# A Nanobody Against a Fusobacterium Single-Strand Binding Protein

A surface that mixes oily side chains with acidic ones poses two chemical problems. A binder must cover the nonpolar patches, yet leave each carboxylate either in water or with a hydrogen-bonding partner. Here a nanobody meets such a surface on a single-strand binding family protein from Fusobacterium. All structures and effects on binding are a computer model's plausible estimates, not measurements.

Target: MTVETFDEYTFKNKFDPKKEAQKYELWGYVEGVKIYIKLETIGNLTIKSEKTITKGNEKFKEYELVGIVEGIDNNKYYAQIFVYEVLDSFSKEKQPEVSLNK

Starting nanobody: QLQLVESGGGLVQAGGSLRLSCTASGFTFIMGWFRQGPGKEREFVASIYRSGARTYYADSVKGRFTISRDNAKNTLYLQMNSLKSEDTAVYYCATGGLNFRFYDDPSSYKYWGKGTRVTVSS

The predicted pose of the binder on its target:
């Protein structure tokens, strides 16, 4: 299952961390239906595995997170999320990959 | 809910040292320290990725501050040496969740602690 996430930032003169933190979106798909995830529910995920991978000329630390999350539809899903950390100088981070099951 | 709790703030004389801690209640990817001085906007101090392989510092603190983390304890640290009066601020711990855009942009960080006050006297 392929997961797409995106950030929408409006950098303001005045910062409100609670308000700006809620602009981040994370979603997955269940049988072609896009399910947005309540971000507050991802804090209970656990690391199932982690490893270093190489794609092209870049090295990544891959984290496999698993657990129960809640969609904004108020349903619970068993999620598998792959998170990638670039191991060199800063560059655009690879988006998380989220897999959901009902 | 992911929660961040800072500690270690206090009053210290210029030239002194102080170590801040921040404990997270769950998995964190990138973590950072920000600060807000009197009458100023919140500014970036330092950040670190989960592996520890990538760290970033604001120019104003390079060579004096060291960010580190202990993933077994879910704890972020900021070692502050050679403190100056301009370092006086409320220091905030933050994490960017699972998605990230820029290490020095407060809007990249979804979760924030309440802050711990650092006062540097001359």
């Amino acid at each position: 299952m392929t997961v797409e996430t995106f950030d929408e930032y409006t950098f303001k003169n005045k910062f409100d961390p609670k308000k700006e933190a809620q602009k981040y979106e994370l979603w997955g798909y269940v049988e072609g239906v896009k399910i947005y995830i309540k971000l507050e529910t991802i804090g209970n995920l656990t690391i199932k595995s982690e490893k270093t991978i190489t794609k092209g000329n870049e090295k990544f630390k891959e984290y496999e997170l698993v657990g129960i999350v809640e969609g904004i539809d108020n349903n619970k899903y068993y999620a598998q999320i792959f998170v990638y950390e670039v191991l060199d100088s800063f560059s655009k981070e690879k988006q998380p990959e989220v897999s959901l099951n009902k | 809910q992911l929660q961040l709790v800072e500690s270690g703030g206090g009053l210290v004389q210029a030239g002194g040292s102080l170590r801040l801690s921040c404990t997270a209640s769950g998995f964190t990817f990138i973590m950072g320290w920000f600060r807000q001085g009197p009458g100023k906007e919140r500014e970036f101090v330092a950040s670190i990725y989960r592996s520890g392989a990538r760290t970033y510092y604001a120019d104003s603190v390079k060579g004096r501050f060291t960010i580190s983390r202990d993933n077994a304890k879910n704890t972020l640290y900021l070692q502050m040496n050679s403190l100056k009066s301009e370092d006086t601020a409320v220091y905030y711990c933050a994490t960017g969740g699972l998605n990230f855009r820029f290490y020095d942009d407060p809007s990249s960080y979804k979760y924030w602690g309440k802050g711990t006050r650092v006062t540097v006297s001359s």

Numbering is sequential along each chain and follows no antibody scheme. Every swap is in the binder, and each trial is compared with the parent, the best design so far.

## Trial 1: Ser51Arg and Phe100Tyr

Binder Ser51 hydrogen-bonds to target Glu85 through both side chain and backbone, while binder Phe100 rests against target Glu93. Should the binder carry Ser51Arg and Phe100Tyr, its predicted affinity falls, so the parent stays. No reliable pose emerges. Arginine could complement the acid, but may be too long to reproduce serine's bonds.

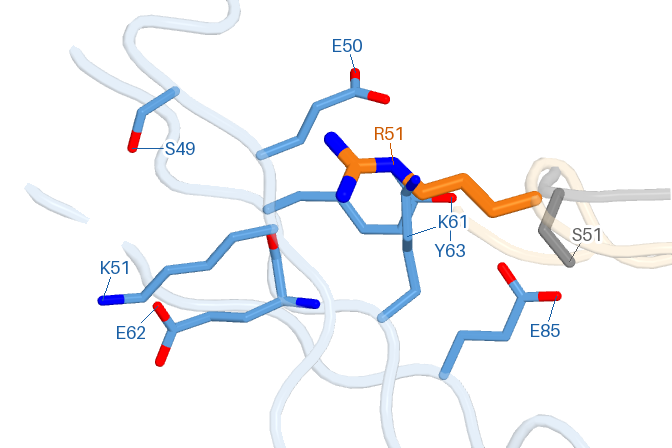
Ser51Arg is overlaid on the parent's pose, with the old side chain gray, the new one orange, and target residues, including Tyr63 and Glu85, blue. Only one of the repeated predictions is pictured each time, with dashes for its possible hydrogen bonds; only those that persist from model to model count as bonds in the text.

## Trial 2: Arg101Glu and Lys110Leu

Binder Arg101 has no steady partner, and binder Lys110 lies against target Leu39. Following Arg101Glu and Lys110Leu, the nanobody is predicted to bind more strongly, and both swaps are carried forward. Leu110 keeps the contact, while a shift in pose takes binder Phe29, Tyr49 and Phe100 off target Glu93. Leucine plausibly suits a nonpolar neighbor better, though Glu101 may contribute without steady contact.

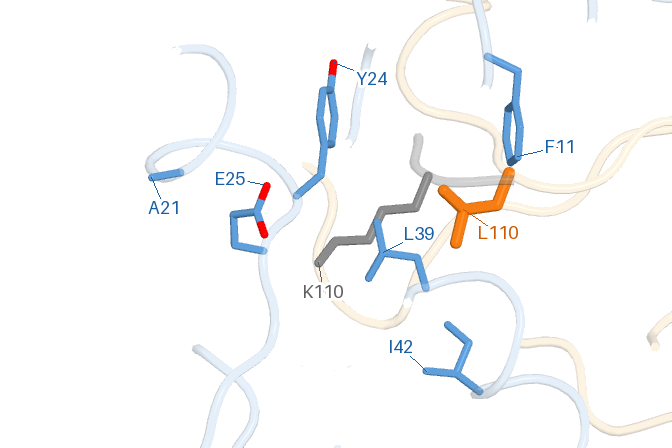
Lys110Leu is shown with target Ala21, Tyr24 and Leu39.

## Trial 3: Arg50Gln and Asn99Gly

Binder Arg50 leans on target Tyr63, whereas binder Asn99 makes no lasting contact. In the event of Arg50Gln and Asn99Gly, computed affinity decreases, and the parent stands. In a shifted pose, Gln50 still meets the ring and Gly99 grazes target Glu93. Glutamine may cover the ring less well, or glycine may loosen its loop.

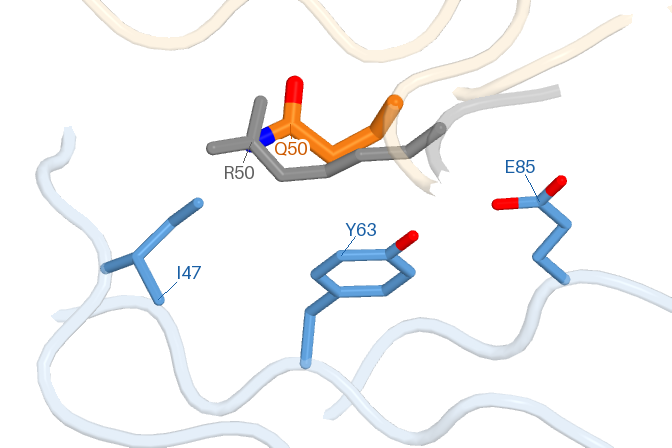
Arg50Gln appears with target Ile47, Tyr63 and Glu85.

## Trial 4: Tyr49Ser and Leu98Gly

Binder Tyr49 touches target Glu85, and binder Leu98 nestles among target Leu26, Ile42, Val83 and Pro96. With Tyr49Ser and Leu98Gly in place, modelled binding is far worse than the parent's, and both are dropped. The variant cannot be placed with confidence. Both swaps remove packing surface, and glycine probably leaves the hydrophobic patch uncovered.

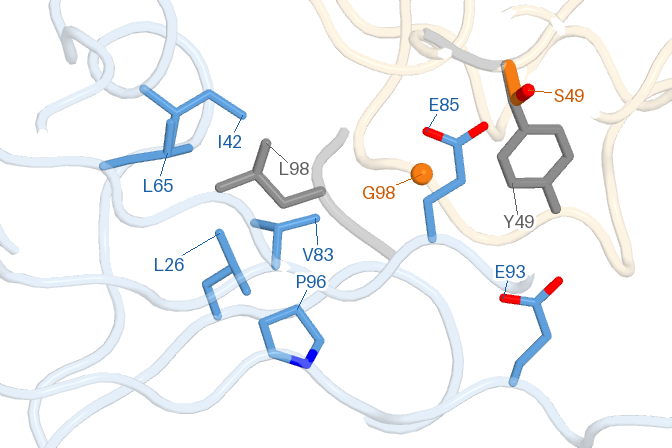
Tyr49Ser and Leu98Gly are overlaid on the parent's pose, with target Leu26, Ile42, Val83 and Glu85.

## Trial 5: Glu101Asp and Tyr109Ile

Neither Glu101 nor Tyr109 of the binder steadily touches the target. Glu101Asp with Tyr109Ile is expected to weaken the complex greatly, so the parent remains. No dependable pose results, and the contacts do not explain the loss. One possibility is a change in the loop's own shape.

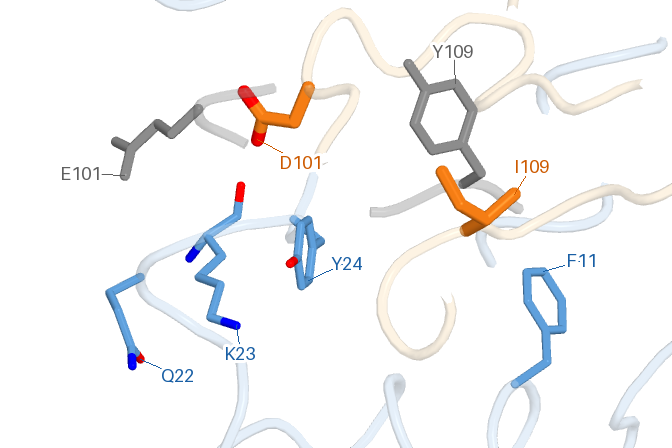
Glu101Asp and Tyr109Ile are laid onto the parent's pose, with target Gln22, Lys23 and Tyr24.

## Trial 6: Gly52Ser and Tyr111Thr

Binder Gly52 brushes target Glu85, while binder Tyr111 lies against target Glu40 and hydrogen-bonds to its backbone. Should the binder carry Gly52Ser and Tyr111Thr, its predicted affinity falls steeply, and neither is kept. The new pose is uncertain. Threonine probably lacks the reach for tyrosine's bond, and serine may strain a turn that suits glycine.

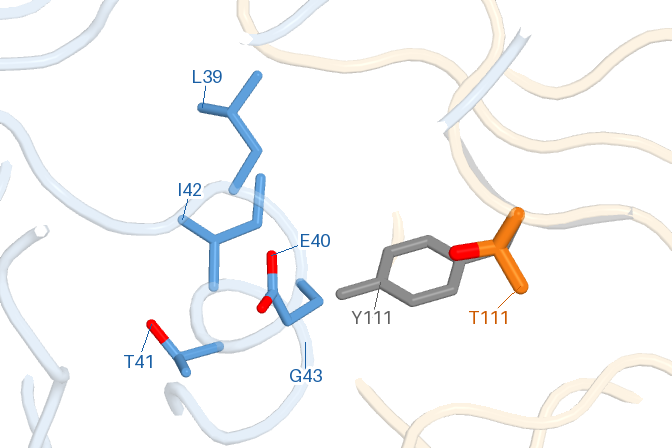
Tyr111Thr is superimposed on the parent's pose, with target Leu39, Glu40 and Ile42.

## Trial 7: Phe102Leu and Ser108Pro

Binder Phe102 and Ser108 both lack stable target contacts. Following Phe102Leu and Ser108Pro, the nanobody is predicted to bind about as strongly as before, and the parent is retained. Leu102 only skims target Lys18, as Pro108 does target Gln22, which suggests that both positions are peripheral.

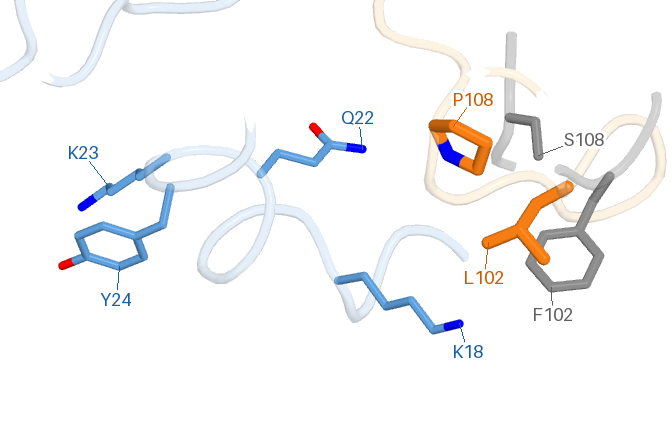
Phe102Leu and Ser108Pro appear with target Lys18 and Gln22.

## Trial 8: Arg50Ser and Ser51Pro

Binder Arg50 and Ser51 engage target Tyr63 and Glu85, respectively. In the event of Arg50Ser and Ser51Pro, modelled affinity decreases, and the parent holds. The binder adopts a different pose, with Ser50 grazing target Gly43 and Pro51 against target Tyr63 and Leu65. Proline has neither a hydroxyl nor an amide hydrogen, and its packing apparently cannot repay the lost bonds.

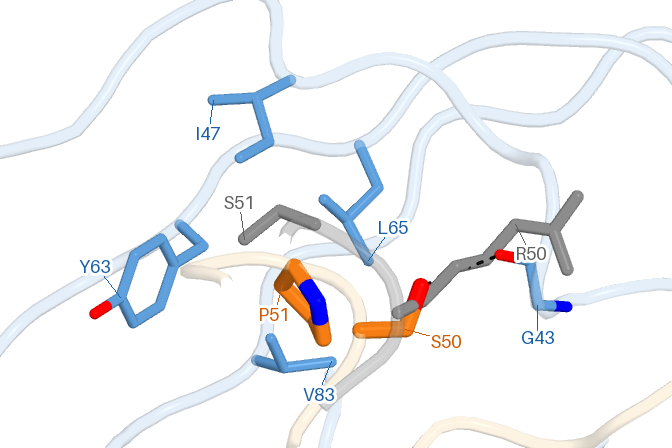
Arg50Ser and Ser51Pro are shown with target Gly43, Tyr63 and Leu65, the parent laid onto the new pose.

## Trial 9: Arg50Tyr and Leu98Met

Binder Arg50 contacts target Tyr63, and binder Leu98 covers target Leu26, Ile42, Val83 and Pro96. With Arg50Tyr and Leu98Met in place, predicted engagement is poorer, and both are set aside. Tyr50 adds target Ile47. Met98 gains a backbone hydrogen bond to target Glu25 but leaves Leu26 and Pro96. As the pose shifts, binder Arg54 trades its salt bridge with target Glu93 for a bond to the backbone of target Asp88. Branched leucine may fit the patch better than methionine.

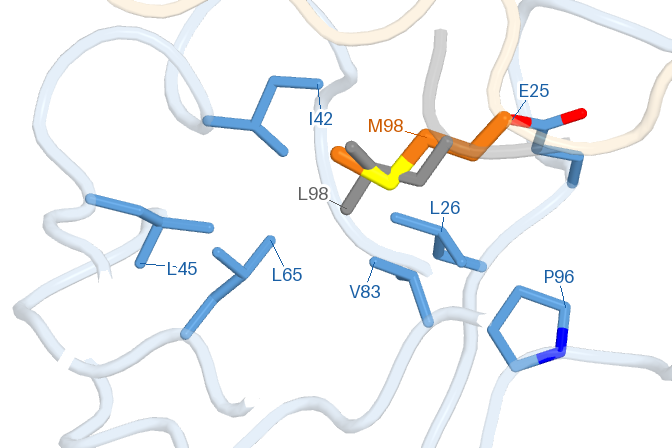
Leu98Met is drawn with target Glu25, Leu26, Ile42 and Val83.

## Trial 10: Ser51Val and Glu101Asn

Binder Ser51 hydrogen-bonds to target Glu85, while binder Glu101 has no regular partner. Ser51Val with Glu101Asn is expected to weaken the complex severely, leaving the parent in place. No trustworthy pose is found. Valine's lack of a hydroxyl is a likely cause, although the lost charge at position 101 may also matter.

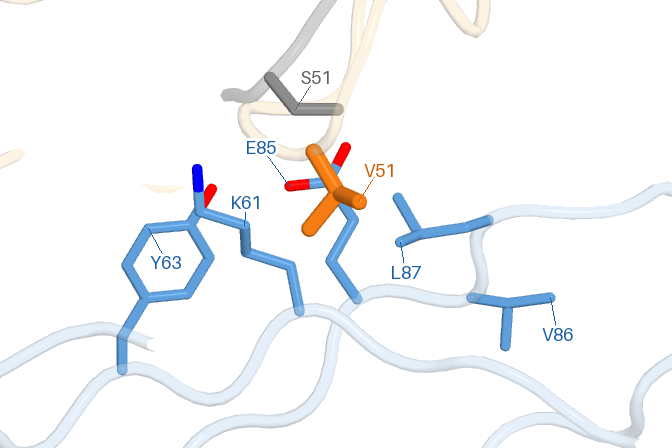
Ser51Val is overlaid on the parent's pose, with target Tyr63, Glu85 and Leu87.

## Trial 11: Ser51Trp and Asn99Leu

Binder Ser51 holds target Glu85, and binder Asn99 has no persistent contact. Should the binder carry Ser51Trp and Asn99Leu, its computed affinity drops sharply, and the pair is discarded. The pose is unresolved, but a bulky indole presumably cannot fit where serine makes its bonds.

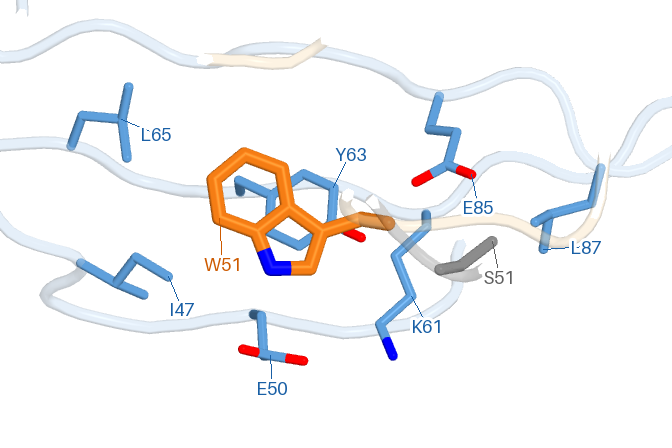
Ser51Trp is laid onto the parent's pose, with target Lys61, Tyr63 and Glu85.

## Trial 12: Arg50Ile and Gly97Trp

Binder Arg50 rests on target Tyr63, and binder Gly97 just reaches target Ile42. Following Arg50Ile and Gly97Trp, predicted binding is weaker, so the parent stays. Ile50 keeps the ring contact and adds a backbone hydrogen bond to target Glu85, while Trp97 spreads over target Tyr24, Leu26, Leu39 and Ile42. However, the pose shifts, parting binder Phe29, Arg54 and Leu98 from target Tyr63, Glu93 and Leu26, respectively. The new packing seems to cost more than it supplies.

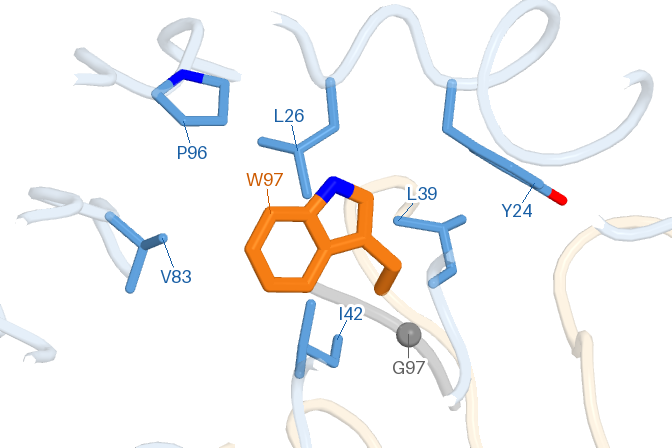
Gly97Trp appears with target Tyr24, Leu26, Leu39 and Ile42.

## Trial 13: Phe29Leu and Phe102Leu

Binder Phe29 sits on target Tyr63 and Val83, whereas binder Phe102 has no steady contact. In the event of Phe29Leu and Phe102Leu, predicted affinity increases, and this variant becomes the parent. Leu29 keeps both partners and adds target Glu85, while Leu102 stays unengaged. In the shifted pose, binder Phe27 gains target Tyr63 and binder Asn99 gains target Tyr24, though binder Tyr111 releases target Glu40. Since Phe102Leu also appears in the neutral trial 7, a better fit at position 29 is the likelier cause, although it is not isolated.

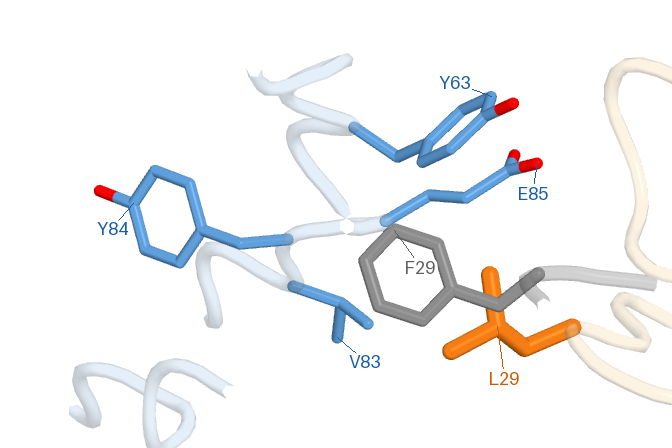
Phe29Leu is shown with target Tyr63, Val83 and Glu85.

## Trial 14: Phe100Val and Pro106Asp

Binder Phe100 now lies along target Glu93, Lys94, Gln95 and Pro96, and binder Pro106 brushes target Phe15. With Phe100Val and Pro106Asp in place, modelled engagement is better than the parent's, and both are carried forward. The pose shifts, Val100 touches only target Glu93, and Asp106 finds no steady partner. These sparser contacts do not explain the gain.

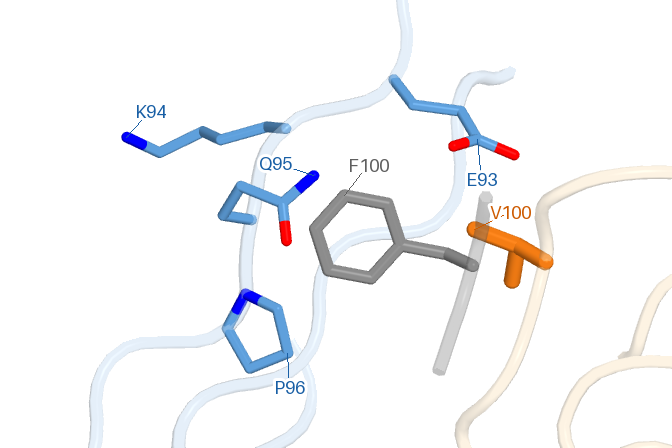
Phe100Val is drawn with target Glu93, Lys94, Gln95 and Pro96.

## Trial 15: Arg50Tyr and Ser107Glu

Binder Arg50 meets target Tyr63, and binder Ser107 skims target Glu20 and Lys23. Arg50Tyr with Ser107Glu is expected to leave affinity about unchanged, so the parent stands. Tyr50 adds target Ile47, and Glu107 makes no lasting contact. A shift brings binder Tyr49, Ser51 and Asn99 to target Glu93, Lys61 and Gln95, respectively, but lifts binder Leu29 off target Tyr63. Gains and losses may cancel.

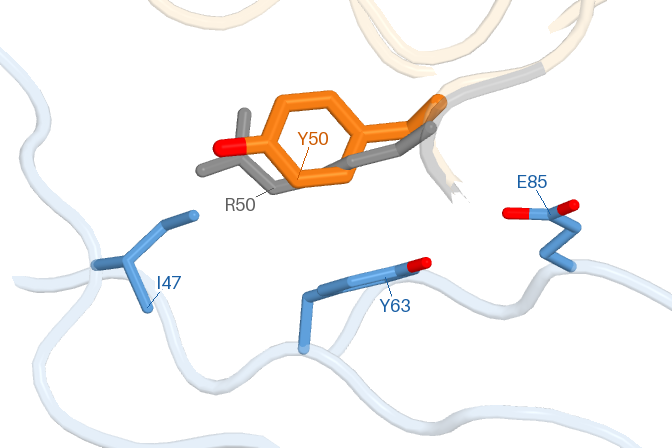
Arg50Tyr appears with target Ile47, Tyr63 and Glu85.

## Trial 16: Arg54Phe and Glu101Leu

Binder Arg54 lies against target Val86, while binder Glu101 has no stable contact. Should the binder carry Arg54Phe and Glu101Leu, its predicted affinity falls far, and neither is kept. In a shifted pose, Phe54 meets target Val86 and Asp88, and Leu101 grazes target Glu93. These acidic surroundings probably suit nonpolar side chains poorly, and Glu101 may also matter indirectly.

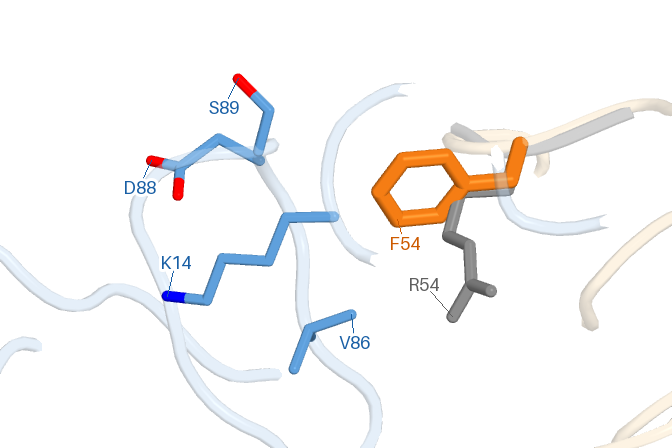
Arg54Phe is shown with target Val86, Asp88 and Ser89, the parent laid onto the new pose.

## What the target wants from a binder

The best design of the series is that of trial 14, which carries Phe29Leu, Phe100Val, Arg101Glu, Phe102Leu, Pro106Asp and Lys110Leu. Its predicted binding is far better than the starting nanobody's, and its interface is modelled with moderate confidence.

Final nanobody: QLQLVESGGGLVQAGGSLRLSCTASGFTLIMGWFRQGPGKEREFVASIYRSGARTYYADSVKGRFTISRDNAKNTLYLQMNSLKSEDTAVYYCATGGLNVELYDDDSSYLYWGKGTRVTVSS

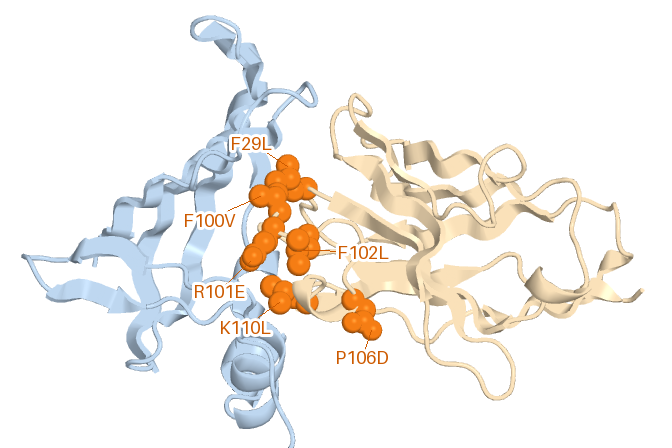
The whole final complex shows the target in pale blue and the binder in pale orange, with side chains that differ from the start as orange spheres.

The predictions favor nonpolar side chains over the target's strands and helices. Binder Phe27 covers target Ile47, Tyr63 and Leu65, and leucine suits three other binder positions: 29 against target Tyr63 and Val83, 98 against target Ile42 and Val83, and 110 against target Ala21 and Leu39.

They also favor well-placed polar groups. Binder position 51 appears to need serine's small hydroxyl for target Glu85, and position 111 a tyrosine long enough to reach the target backbone. Arginine suits binder positions 50 and 54, although tyrosine at 50 is tolerated in one pairing. Every variant that replaces binder Glu101 fares far worse, even though this residue makes no steady contact.

Because all swaps come in pairs, these assignments remain inferences. Within that limit, the predictions argue against replacing the binder's Ser51, trimming its Leu98 or Tyr111, crowding its position 97, or setting oily groups beside the target's acids.